Mutating an antibody Fv against a polar, loop-rich site

This site mixes charged and polar side chains with a few hydrophobic ones, mostly on loops, so a binder must cover the greasy patches while replacing the water it strips from everything else. The target is a dinitrogenase iron-molybdenum cofactor biosynthesis domain-containing protein from Candidatus Woesearchaeota.

Target sequence: MRIAIPIEEDKGKESIVCTHFGQTPSWAVYDTEKEELSIKRRESVHGGGGCAAVDEIMELKPDMIFVLGMGMGAVNKFDSLGVKVRSGDFHTVGEVLDNLENLSHLENACAGHDH

Starting Fv: VH: EVKLHQSGAELVNPGASVKISCKAPGYTFTSYVMEWVKQRPGHGLEWIGEILMSSGNTNYNEKFKDKATFTADTSSNTAYMQLSSLTSDDSAVYYCAKNGVKYWGQGTTVTVSS VL: DIELTQSPSSMYASLGERVTITCKASQDIFLFLNWFQQKPGKSPKTLIYHAKKLADGVPSRFSGSGSGQDYSLIISSLEFEDMGIYYCLQNWSVPYTFGGGTKLELK

Computed backbone of the complex, before any changes:
């Protein structure tokens, strides 16, 4: 399984999760089968908002994405692409990876609530 | 290890509401998800939904959206599930579970009188 | 919804026998498959989480295997205390869903 996490800067598993999915400068991608973490820096972080970020991250072929918050447009687009969107009160890559069984689901969240 | 303590058995009338509590030990209050599960003979086990304790964000099985309401009291490490407009179909044992259903409560039996 | 097909629905086995219970998902669940045991009148006890991880305090005779859509619970040498009903549960996609159970009885 491949999990993608928006991050502020590359510090490996200590990388801080970016609160702004559409504005994230980099992606952390973890392959749970290979137990490998890779970092992909975004070439451009401007324009398009959350939907443009969806297209960019899909090139990394994620099965799951972790976010601290995401607009419903991007949530719905990931759902249509078969990618699981997860959230939780976890602020580093390591915390997310250590708590994969404790993530909440965004696809049934109430309209207008980003937490 | 982790012990979840649920409130006691309920005998209730049709049309009433009931509120079930699930308390985690004080050491476990942080960002965790509490799951709720229904069990009755002939219908197996059913996931009702979940609540993220830190934010109160909920996710309901569509089947239970109009039946169950989850809340959390972070100061007491207690999750609550309210069941409304009770019918005989709501008679069951209800469980809370934590850490992706790794830890289970002891169950709360709800009996809706006929 | 992801359907879990659990087999067998019931079985008899002898002490010391190797027991295998299977759970097939209707789609890939990426190791988000859990096994729990329930004895009459008792709450569930999780044995295996995340397909293959042994829960704390669970005897090492229990193990999990599988990936993708096909998962198994294995008891390497059956003991008397292992009688009960065994369930699988997927927590990959909402709503979470359960297998129909396997009742394990002494032969």
């Amino acid at each position: 399984m491949r999990i993608a996490i928006p991050i502020e800067e590359d510090k490996g598993k200590e990388s801080i999760v970016c609160t702004h999915f559409g504005q994230t400068p980099s992606w952390a991608v973890y392959d749970t089968e290979k137990e490998e973490l890779s970092i992909k820096r975004r070439e451009s972080v401007h324009g398009g908002g959350g939907c443009a970020a969806v297209d960019e991250i899909m090139e990394l072929k994620p099965d799951m994405i972790f976010v601290l918050g995401m607009g419903m447009g991007a949530v719905n687009k990931f759902d249509s692409l078969g990618v699981k969107v997860r959230s939780g009160d976890f602020h580093t890559v390591g915390e997310v990876l250590d708590n994969l069984e404790n993530l909440s689901h965004l696809e049934n969240a109430c309209a207008g609530h980003d937490h | 290890e982790v012990k979840l303590h649920q409130s006691g058995a309920e005998l209730v009338n049709p049309g009433a509401s009931v509120k079930i509590s699930c308390k985690a030990p004080g050491y476990t209050f942080t960002s965790y998800v509490m799951e709720w599960v229904k069990q009755r003979p002939g219908h197996g086990l059913e996931w009702i939904g979940e609540i993220l304790m830190s934010s109160g964000n909920t996710n309901y099985n569509e089947k239970f959206k109009d039946k169950a309401t989850f809340t959390a009291d972070t100061s007491s490490n207690t999750a609550y599930m309210q069941l409304s407009s009770l019918t005989s179909d709501d008679s069951a044992v209800y469980y809370c579970a934590k850490n992706g259903v790794k830890y289970w409560g002891q169950g709360t039996t709800v009996t809706v009188s006929s | 919804d992801i359907e879990l097909t659990q087999s067998p629905s019931s079985m008899y086995a002898s002490l010391g026998e190797r027991v295998t219970i299977t759970c097939k998902a209707s789609q890939d669940i990426f190791l988000f498959l859990n096994w729990f045991q329930q004895k009459p009148g008792k709450s569930p006890k999780t044995l295996i989480y995340h397909a293959k991880k042994l829960a704390d305090g669970v005897p090492s005779r229990f193990s999990g295997s599988g990936s993708g859509q096909d998962y198994s619970l294995i008891i390497s040498s059956l003991e008397f205390e292992d009688m009960g009903i065994y369930y699988c549960l997927q927590n990959w996609s909402v709503p979470y869903t359960f297998g129909g159970g396997t009742k394990l009885e002494l032969k």

All structures and outcomes here are computed predictions, and real binding may differ. Numbering is sequential along each chain.

At the start, the heavy chain meets target Asp89, Phe90 and the loop from Glu101 to His105. The light chain also reaches target His105 and lays aromatic rings around target Met1. Each variant is made from the template, the best design so far.

Heavy-chain asparagine 59 to lysine leaves predicted affinity about the same and is not kept. The asparagine grazes target His105, and the lysine also brushes Glu107 and Asn108, but forms no salt bridge. Target His105 trades a hydrogen bond with heavy-chain Glu50 for one with light-chain Tyr96.

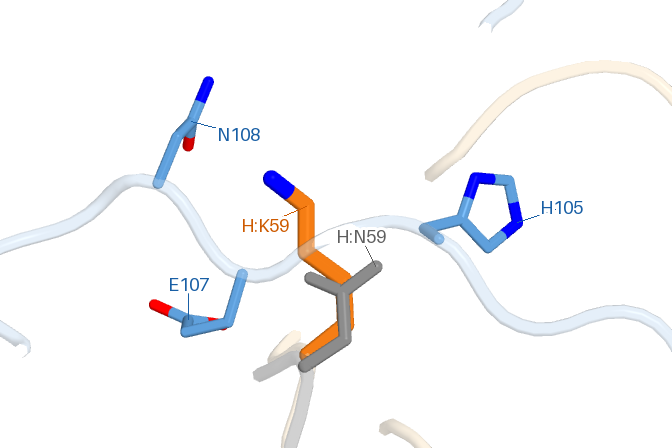
Heavy-chain asparagine 59 (old side chain, gray) to lysine (new, orange), with target His105, Glu107 and Asn108 (blue). Here and below, any dashes link polar atoms that lie close in one sampled model; the text follows the consensus of the predictions, so the two can differ.

Heavy-chain serine 55 to proline is predicted to bind far worse and is dropped. This CDR-H2 serine has no stable target contact, and the variant cannot be placed reliably. Proline may restrict the backbone in a way the loop cannot accommodate.

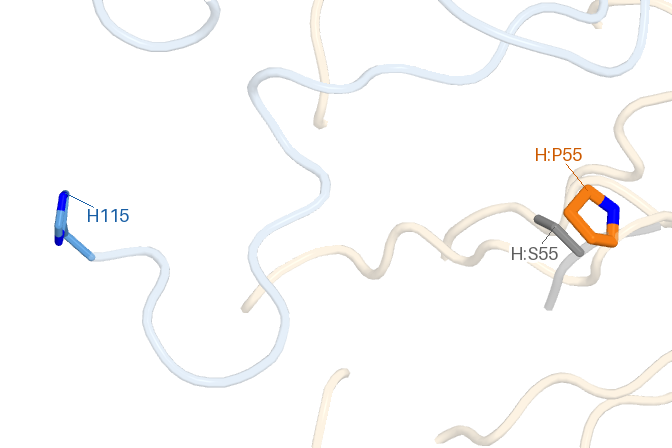
Heavy-chain serine 55 to proline, with target His115.

With heavy-chain asparagine 57 to leucine, predicted binding hardly moves, and the template stands. The asparagine has no lasting contact, and the leucine only skims target Ser104 and Leu106, probably burying little surface. Target His105 makes the same exchange of hydrogen bonds as before.

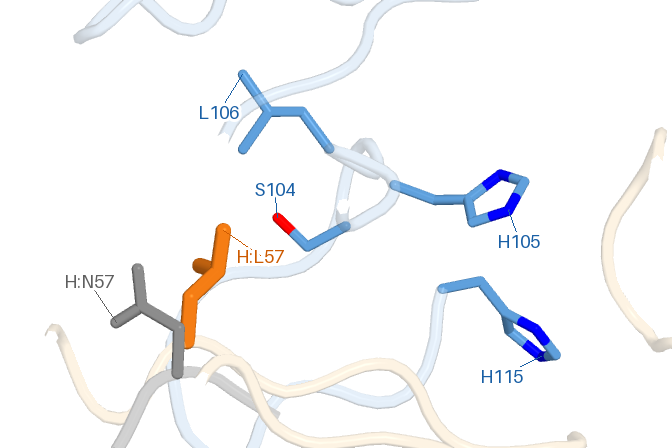
Heavy-chain asparagine 57 to leucine, with target Ser104, His105 and Leu106.

Combining heavy-chain leucine 52 to serine and asparagine 57 to leucine with light-chain isoleucine 29 to valine increases predicted affinity, giving a new template. Heavy-chain positions 52 and 33 lose their packing against target Ser104, while heavy-chain Leu57 now rests on target Ala109 and Cys110. Light-chain position 29 stays out of contact, but light-chain Asn91 gains a hydrogen bond to target Glu101, and target His105 again switches partners. The smaller serine may let CDR-H2 settle differently, though no single mutation can take the credit.

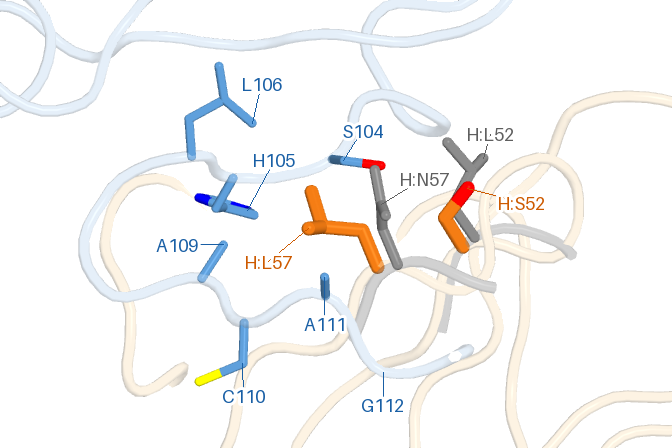
Heavy-chain leucine 52 to serine and asparagine 57 to leucine, with target Ser104, Ala109 and Cys110.

Heavy-chain serine 31 to lysine is predicted to strengthen binding and is carried forward. In the template, this CDR-H1 serine simply lies against target Asp89 and Phe90. Lysine keeps that packing and adds a salt bridge to Asp89 and a hydrogen bond to its backbone, so charge pairing plausibly explains the gain. Elsewhere, heavy-chain Phe29 meets target Phe90, and light-chain His50 loses a hydrogen bond to target Glu101.

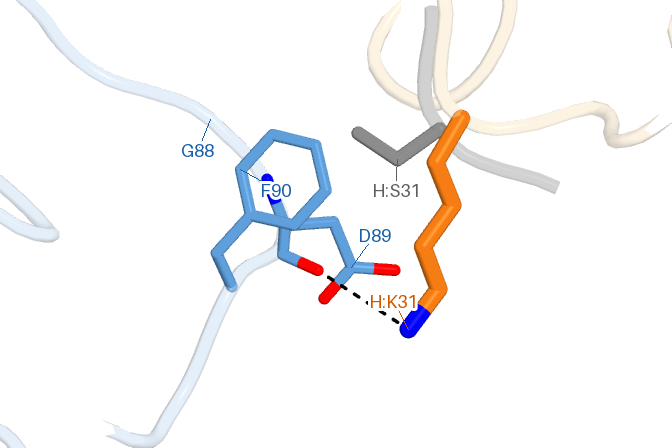
Heavy-chain serine 31 to lysine, with target Asp89 and Phe90.

Heavy-chain serine 55 to asparagine is predicted to bind about as well and is left out. Where serine has no contact, asparagine just reaches target Ser104, apparently too lightly to matter.

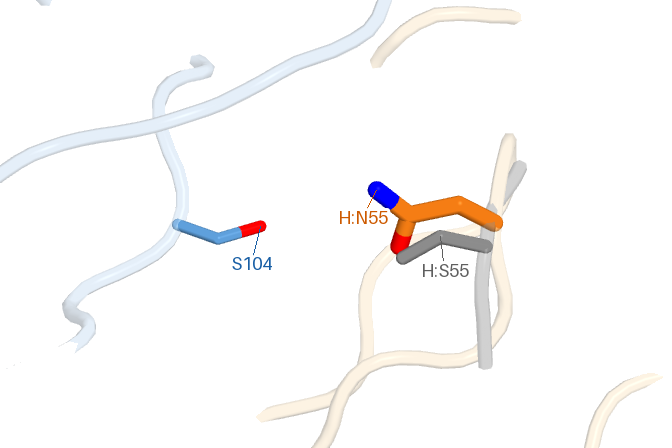
Heavy-chain serine 55 to asparagine, with target Ser104.

Heavy-chain glutamate 50 to aspartate with glycine 100 to aspartate sharply decreases predicted affinity, so neither is kept. The shorter acid at 50 loses its hydrogen bond to the backbone of target His105. Heavy-chain Asp100 retains the backbone bond to target Glu101 but presses one acidic residue against another. Lost reach, repulsion or both could be responsible.

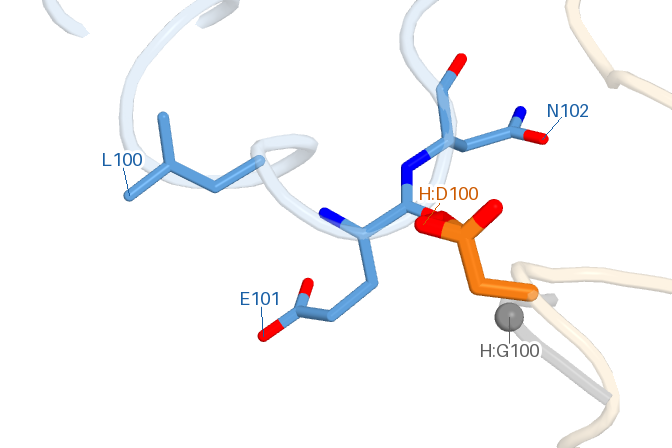
Heavy-chain glycine 100 to aspartate, with target Leu100, Glu101 and Asn102.

A variant carrying heavy-chain asparagine 99 to phenylalanine and light-chain serine 93 to leucine is less likely to bind, by the model, and is set aside. The phenylalanine loses faint contacts with target Glu101 and Asn102, and the leucine replaces a hydrogen bond to target Lys84 with packing. Other contacts come and go, so the cost is hard to assign.

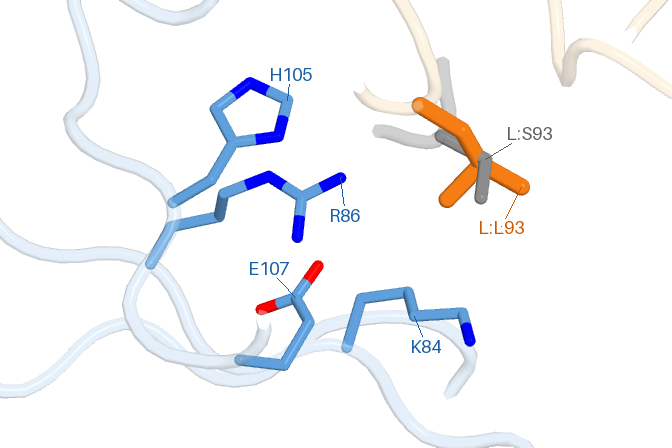
Light-chain serine 93 to leucine, with target Lys84 and Arg86.

Heavy-chain phenylalanine 29 to serine is predicted to bind better and joins the template. The ring had leaned on target Phe90, whereas the serine makes no steady contact. The contacts do not explain this gain.

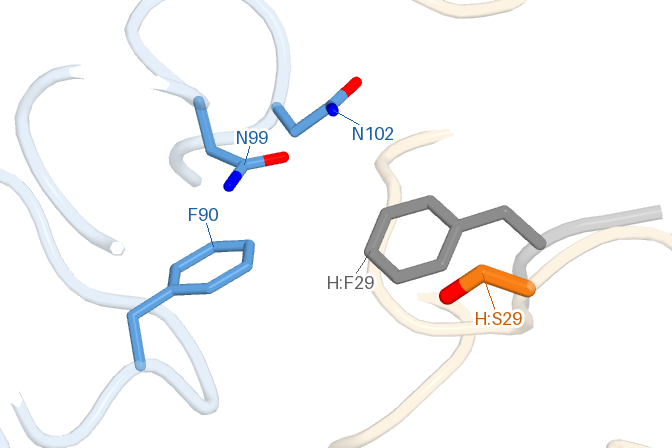
Heavy-chain phenylalanine 29 to serine, with target Phe90, Asn99 and Asn102.

Heavy-chain lysine 31 to tyrosine is predicted to weaken binding greatly, and the lysine stays. Tyrosine still covers target Asp89 and Phe90 but loses both the salt bridge and the hydrogen bond. Since serine also offers packing alone, the lysine's advantage seems to lie in its charged tip.

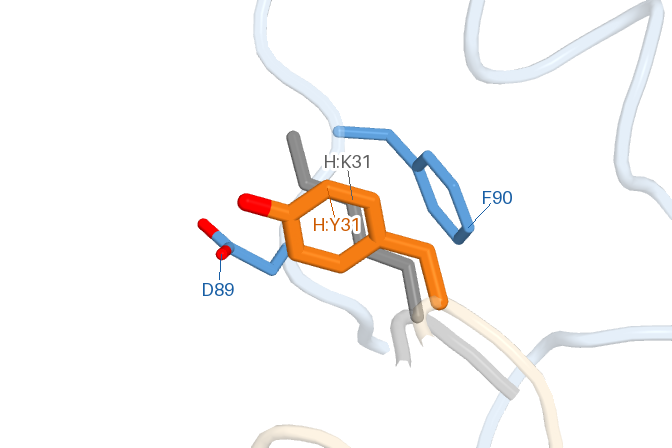
Heavy-chain lysine 31 to tyrosine, with target Asp89 and Phe90.

Pairing heavy-chain serine 55 to asparagine with light-chain tyrosine 96 to valine leaves predicted affinity essentially level and the template unchanged. Neither new residue contacts the target, so the tyrosine's packing and hydrogen bond with target His105 disappear. Heavy-chain Glu50 picks up both kinds of contact with that histidine, which may compensate.

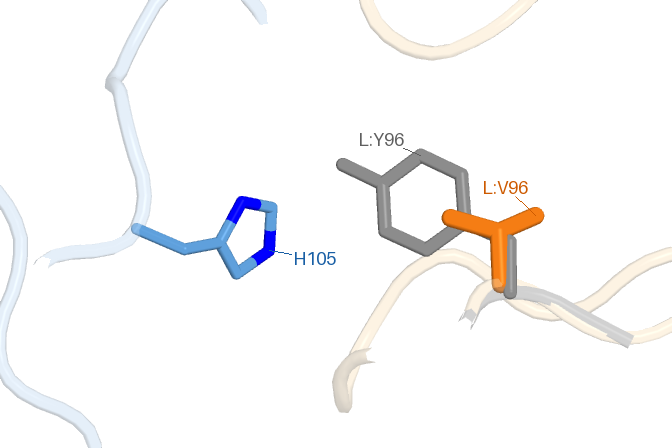
Light-chain tyrosine 96 to valine, with target His105.

With light-chain asparagine 91 to histidine and serine 93 to glycine, predicted affinity increases, and both enter the template. Position 91 grazes target His105 before and after, while the glycine gives up the hydrogen bond to target Lys84. Heavy-chain Glu50 gains packing against target His105. A subtle adjustment of CDR-L3 is possible, but the two mutations cannot be separated.

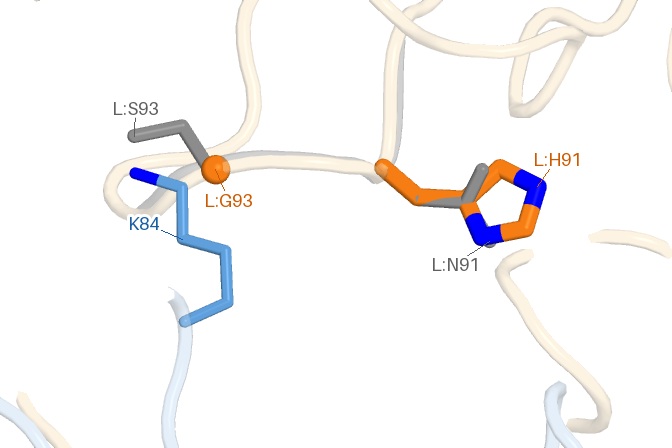
Light-chain asparagine 91 to histidine and serine 93 to glycine, with target Lys84.

Heavy-chain tyrosine 32 to arginine and glycine 100 to alanine, with light-chain tyrosine 96 to arginine, make the Fv far less likely to bind, by the model, and are discarded. The original residues hold target Asn102, Glu101 and His105, respectively. The variant has no dependable pose, perhaps because three contacts with one loop are disturbed at once.

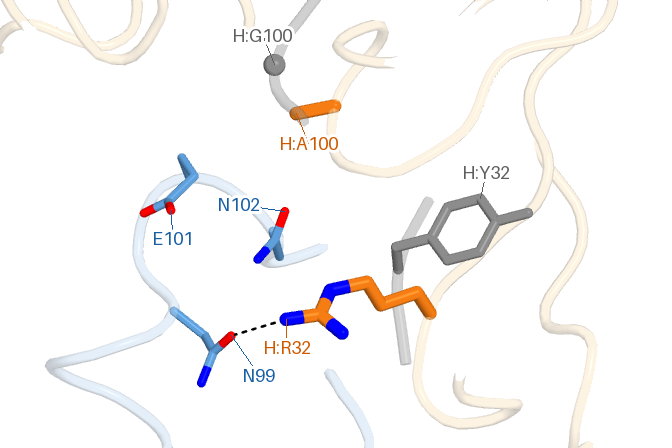
Heavy-chain tyrosine 32 to arginine and glycine 100 to alanine, with target Glu101 and Asn102.

Heavy-chain glutamate 50 to arginine and asparagine 99 to arginine, plus light-chain valine 94 to isoleucine, greatly decrease predicted affinity and are not kept. Heavy-chain Arg50 hydrogen-bonds to target His105 and the Leu103 backbone, heavy-chain Arg99 adds a salt bridge to target Glu101, and the isoleucine packs against target His105 as valine does. However, heavy-chain Gly100 loses its backbone bond to target Glu101, and heavy-chain Val33 leaves target Ser104. The bulky arginines may win their contacts at the expense of the close fit.

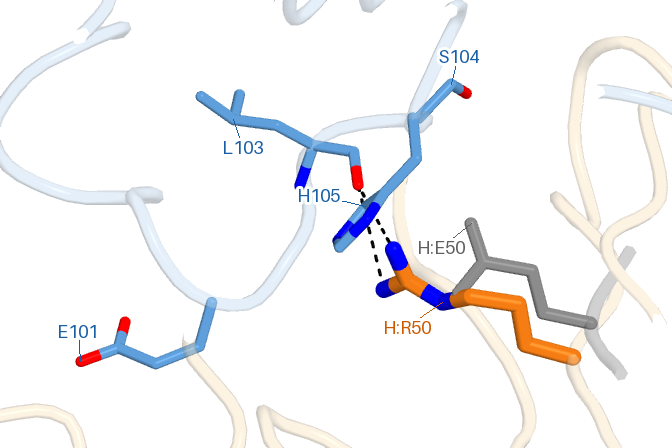
Heavy-chain glutamate 50 to arginine, with target Leu103, Ser104 and His105.

Light-chain phenylalanine 30 to tryptophan, tryptophan 92 to tyrosine and valine 94 to histidine make little difference to predicted binding, so the template holds. Positions 30 and 92 still cover target Met1, losing Asp63 and Met64 but gaining Glu33. The new histidine hydrogen-bonds to target His105 as heavy-chain Glu50 lets go of it. Gains and losses appear to cancel.

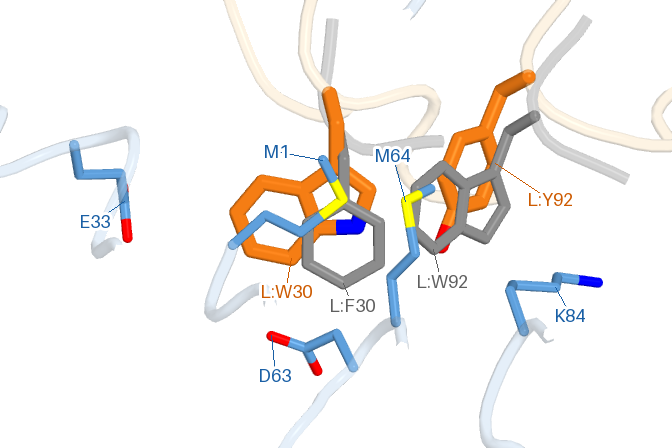
Light-chain phenylalanine 30 to tryptophan and tryptophan 92 to tyrosine, with target Met1, Glu33, Asp63, Met64 and Lys84.

Light-chain leucine 33 to phenylalanine is predicted to bind much like the template and is not adopted. Neither side chain engages the target, and the larger ring seems to be tolerated.

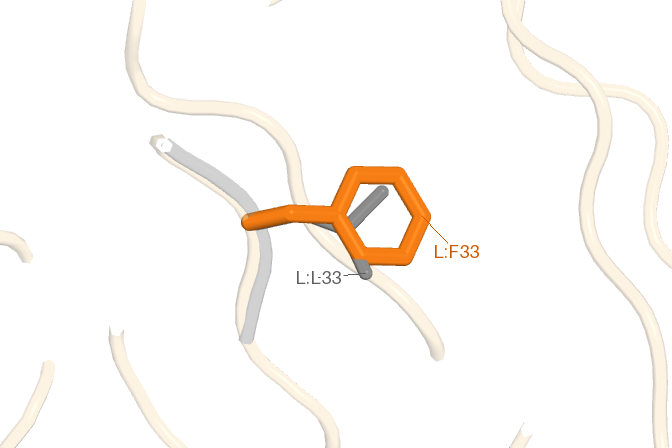
Light-chain leucine 33 to phenylalanine, with no target residue close enough to draw.

Light-chain leucine 31 to valine is predicted to weaken binding and is dropped. Neither residue holds the target directly, yet heavy-chain Val33 and Glu50 lose their packing on target Ser104 and His105. The effect is presumably indirect.

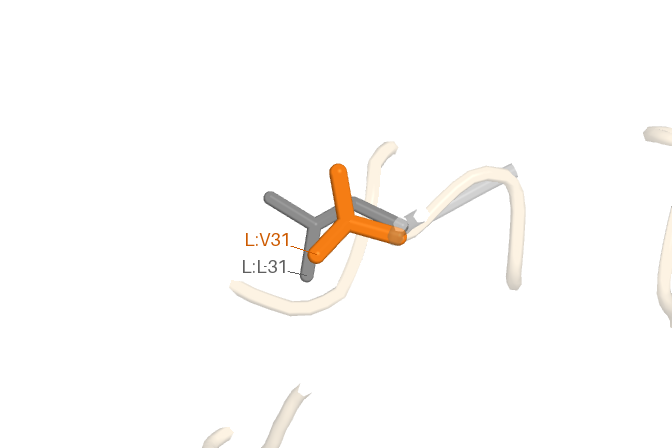
Light-chain leucine 31 to valine, with no target residue close enough to draw.

For light-chain phenylalanine 30 to leucine with valine 94 to threonine, predicted affinity decreases, and the template is retained. The leucine still meets target Met1 and Asp63, and the threonine keeps target His105 while adding a hydrogen bond to Asn108. The cost may lie elsewhere, as heavy-chain Glu50 loses packing on target His105 and heavy-chain Asn59 loses its bond to the backbone of target Glu107.

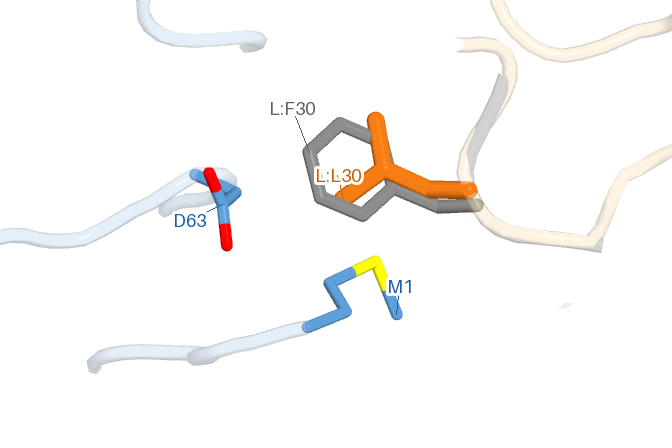
Light-chain phenylalanine 30 to leucine, with target Met1 and Asp63.

The best design carries heavy-chain Ser29, Lys31, Ser52 and Leu57 with light-chain Val29, His91 and Gly93. It is predicted to bind far better than the start, with a confidently modelled interface.

Final Fv: VH: EVKLHQSGAELVNPGASVKISCKAPGYTSTKYVMEWVKQRPGHGLEWIGEISMSSGLTNYNEKFKDKATFTADTSSNTAYMQLSSLTSDDSAVYYCAKNGVKYWGQGTTVTVSS VL: DIELTQSPSSMYASLGERVTITCKASQDVFLFLNWFQQKPGKSPKTLIYHAKKLADGVPSRFSGSGSGQDYSLIISSLEFEDMGIYYCLQHWGVPYTFGGGTKLELK

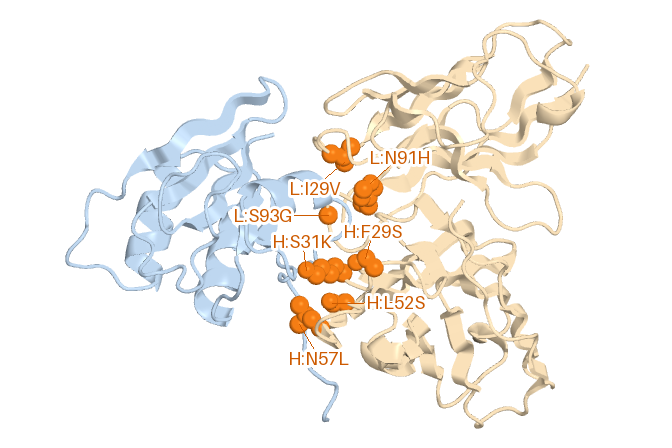
The final complex, with the target pale blue, the binder pale orange and the mutated side chains as orange spheres.

The predictions favor a long, positive side chain at heavy-chain 31, where lysine pairs with target Asp89 and packing alone does less. Along the target's loop from Glu101 to Cys110, they favor heavy-chain Gly100 bonded to the Glu101 backbone, a heavy-chain Glu50 long enough to reach His105, and heavy-chain Leu57 against Ala109, although that leucine is neutral alone. Heavy-chain Thr58 and Asn59 add hydrogen bonds to the same loop's backbone.

On the light chain, the favored designs keep aromatic rings at 30, 32 and 92 around target Met1, and leucine at 31. Light-chain Val94 and Tyr96 flank target His105, though the tyrosine appears replaceable. The predictions argue against proline at heavy-chain 55 and, less certainly because those mutations come in groups, against larger residues at heavy-chain 99 and 100 or a shortened or reversed charge at heavy-chain 50. New contacts seem to offer little when they disturb the existing fit to the target's loop.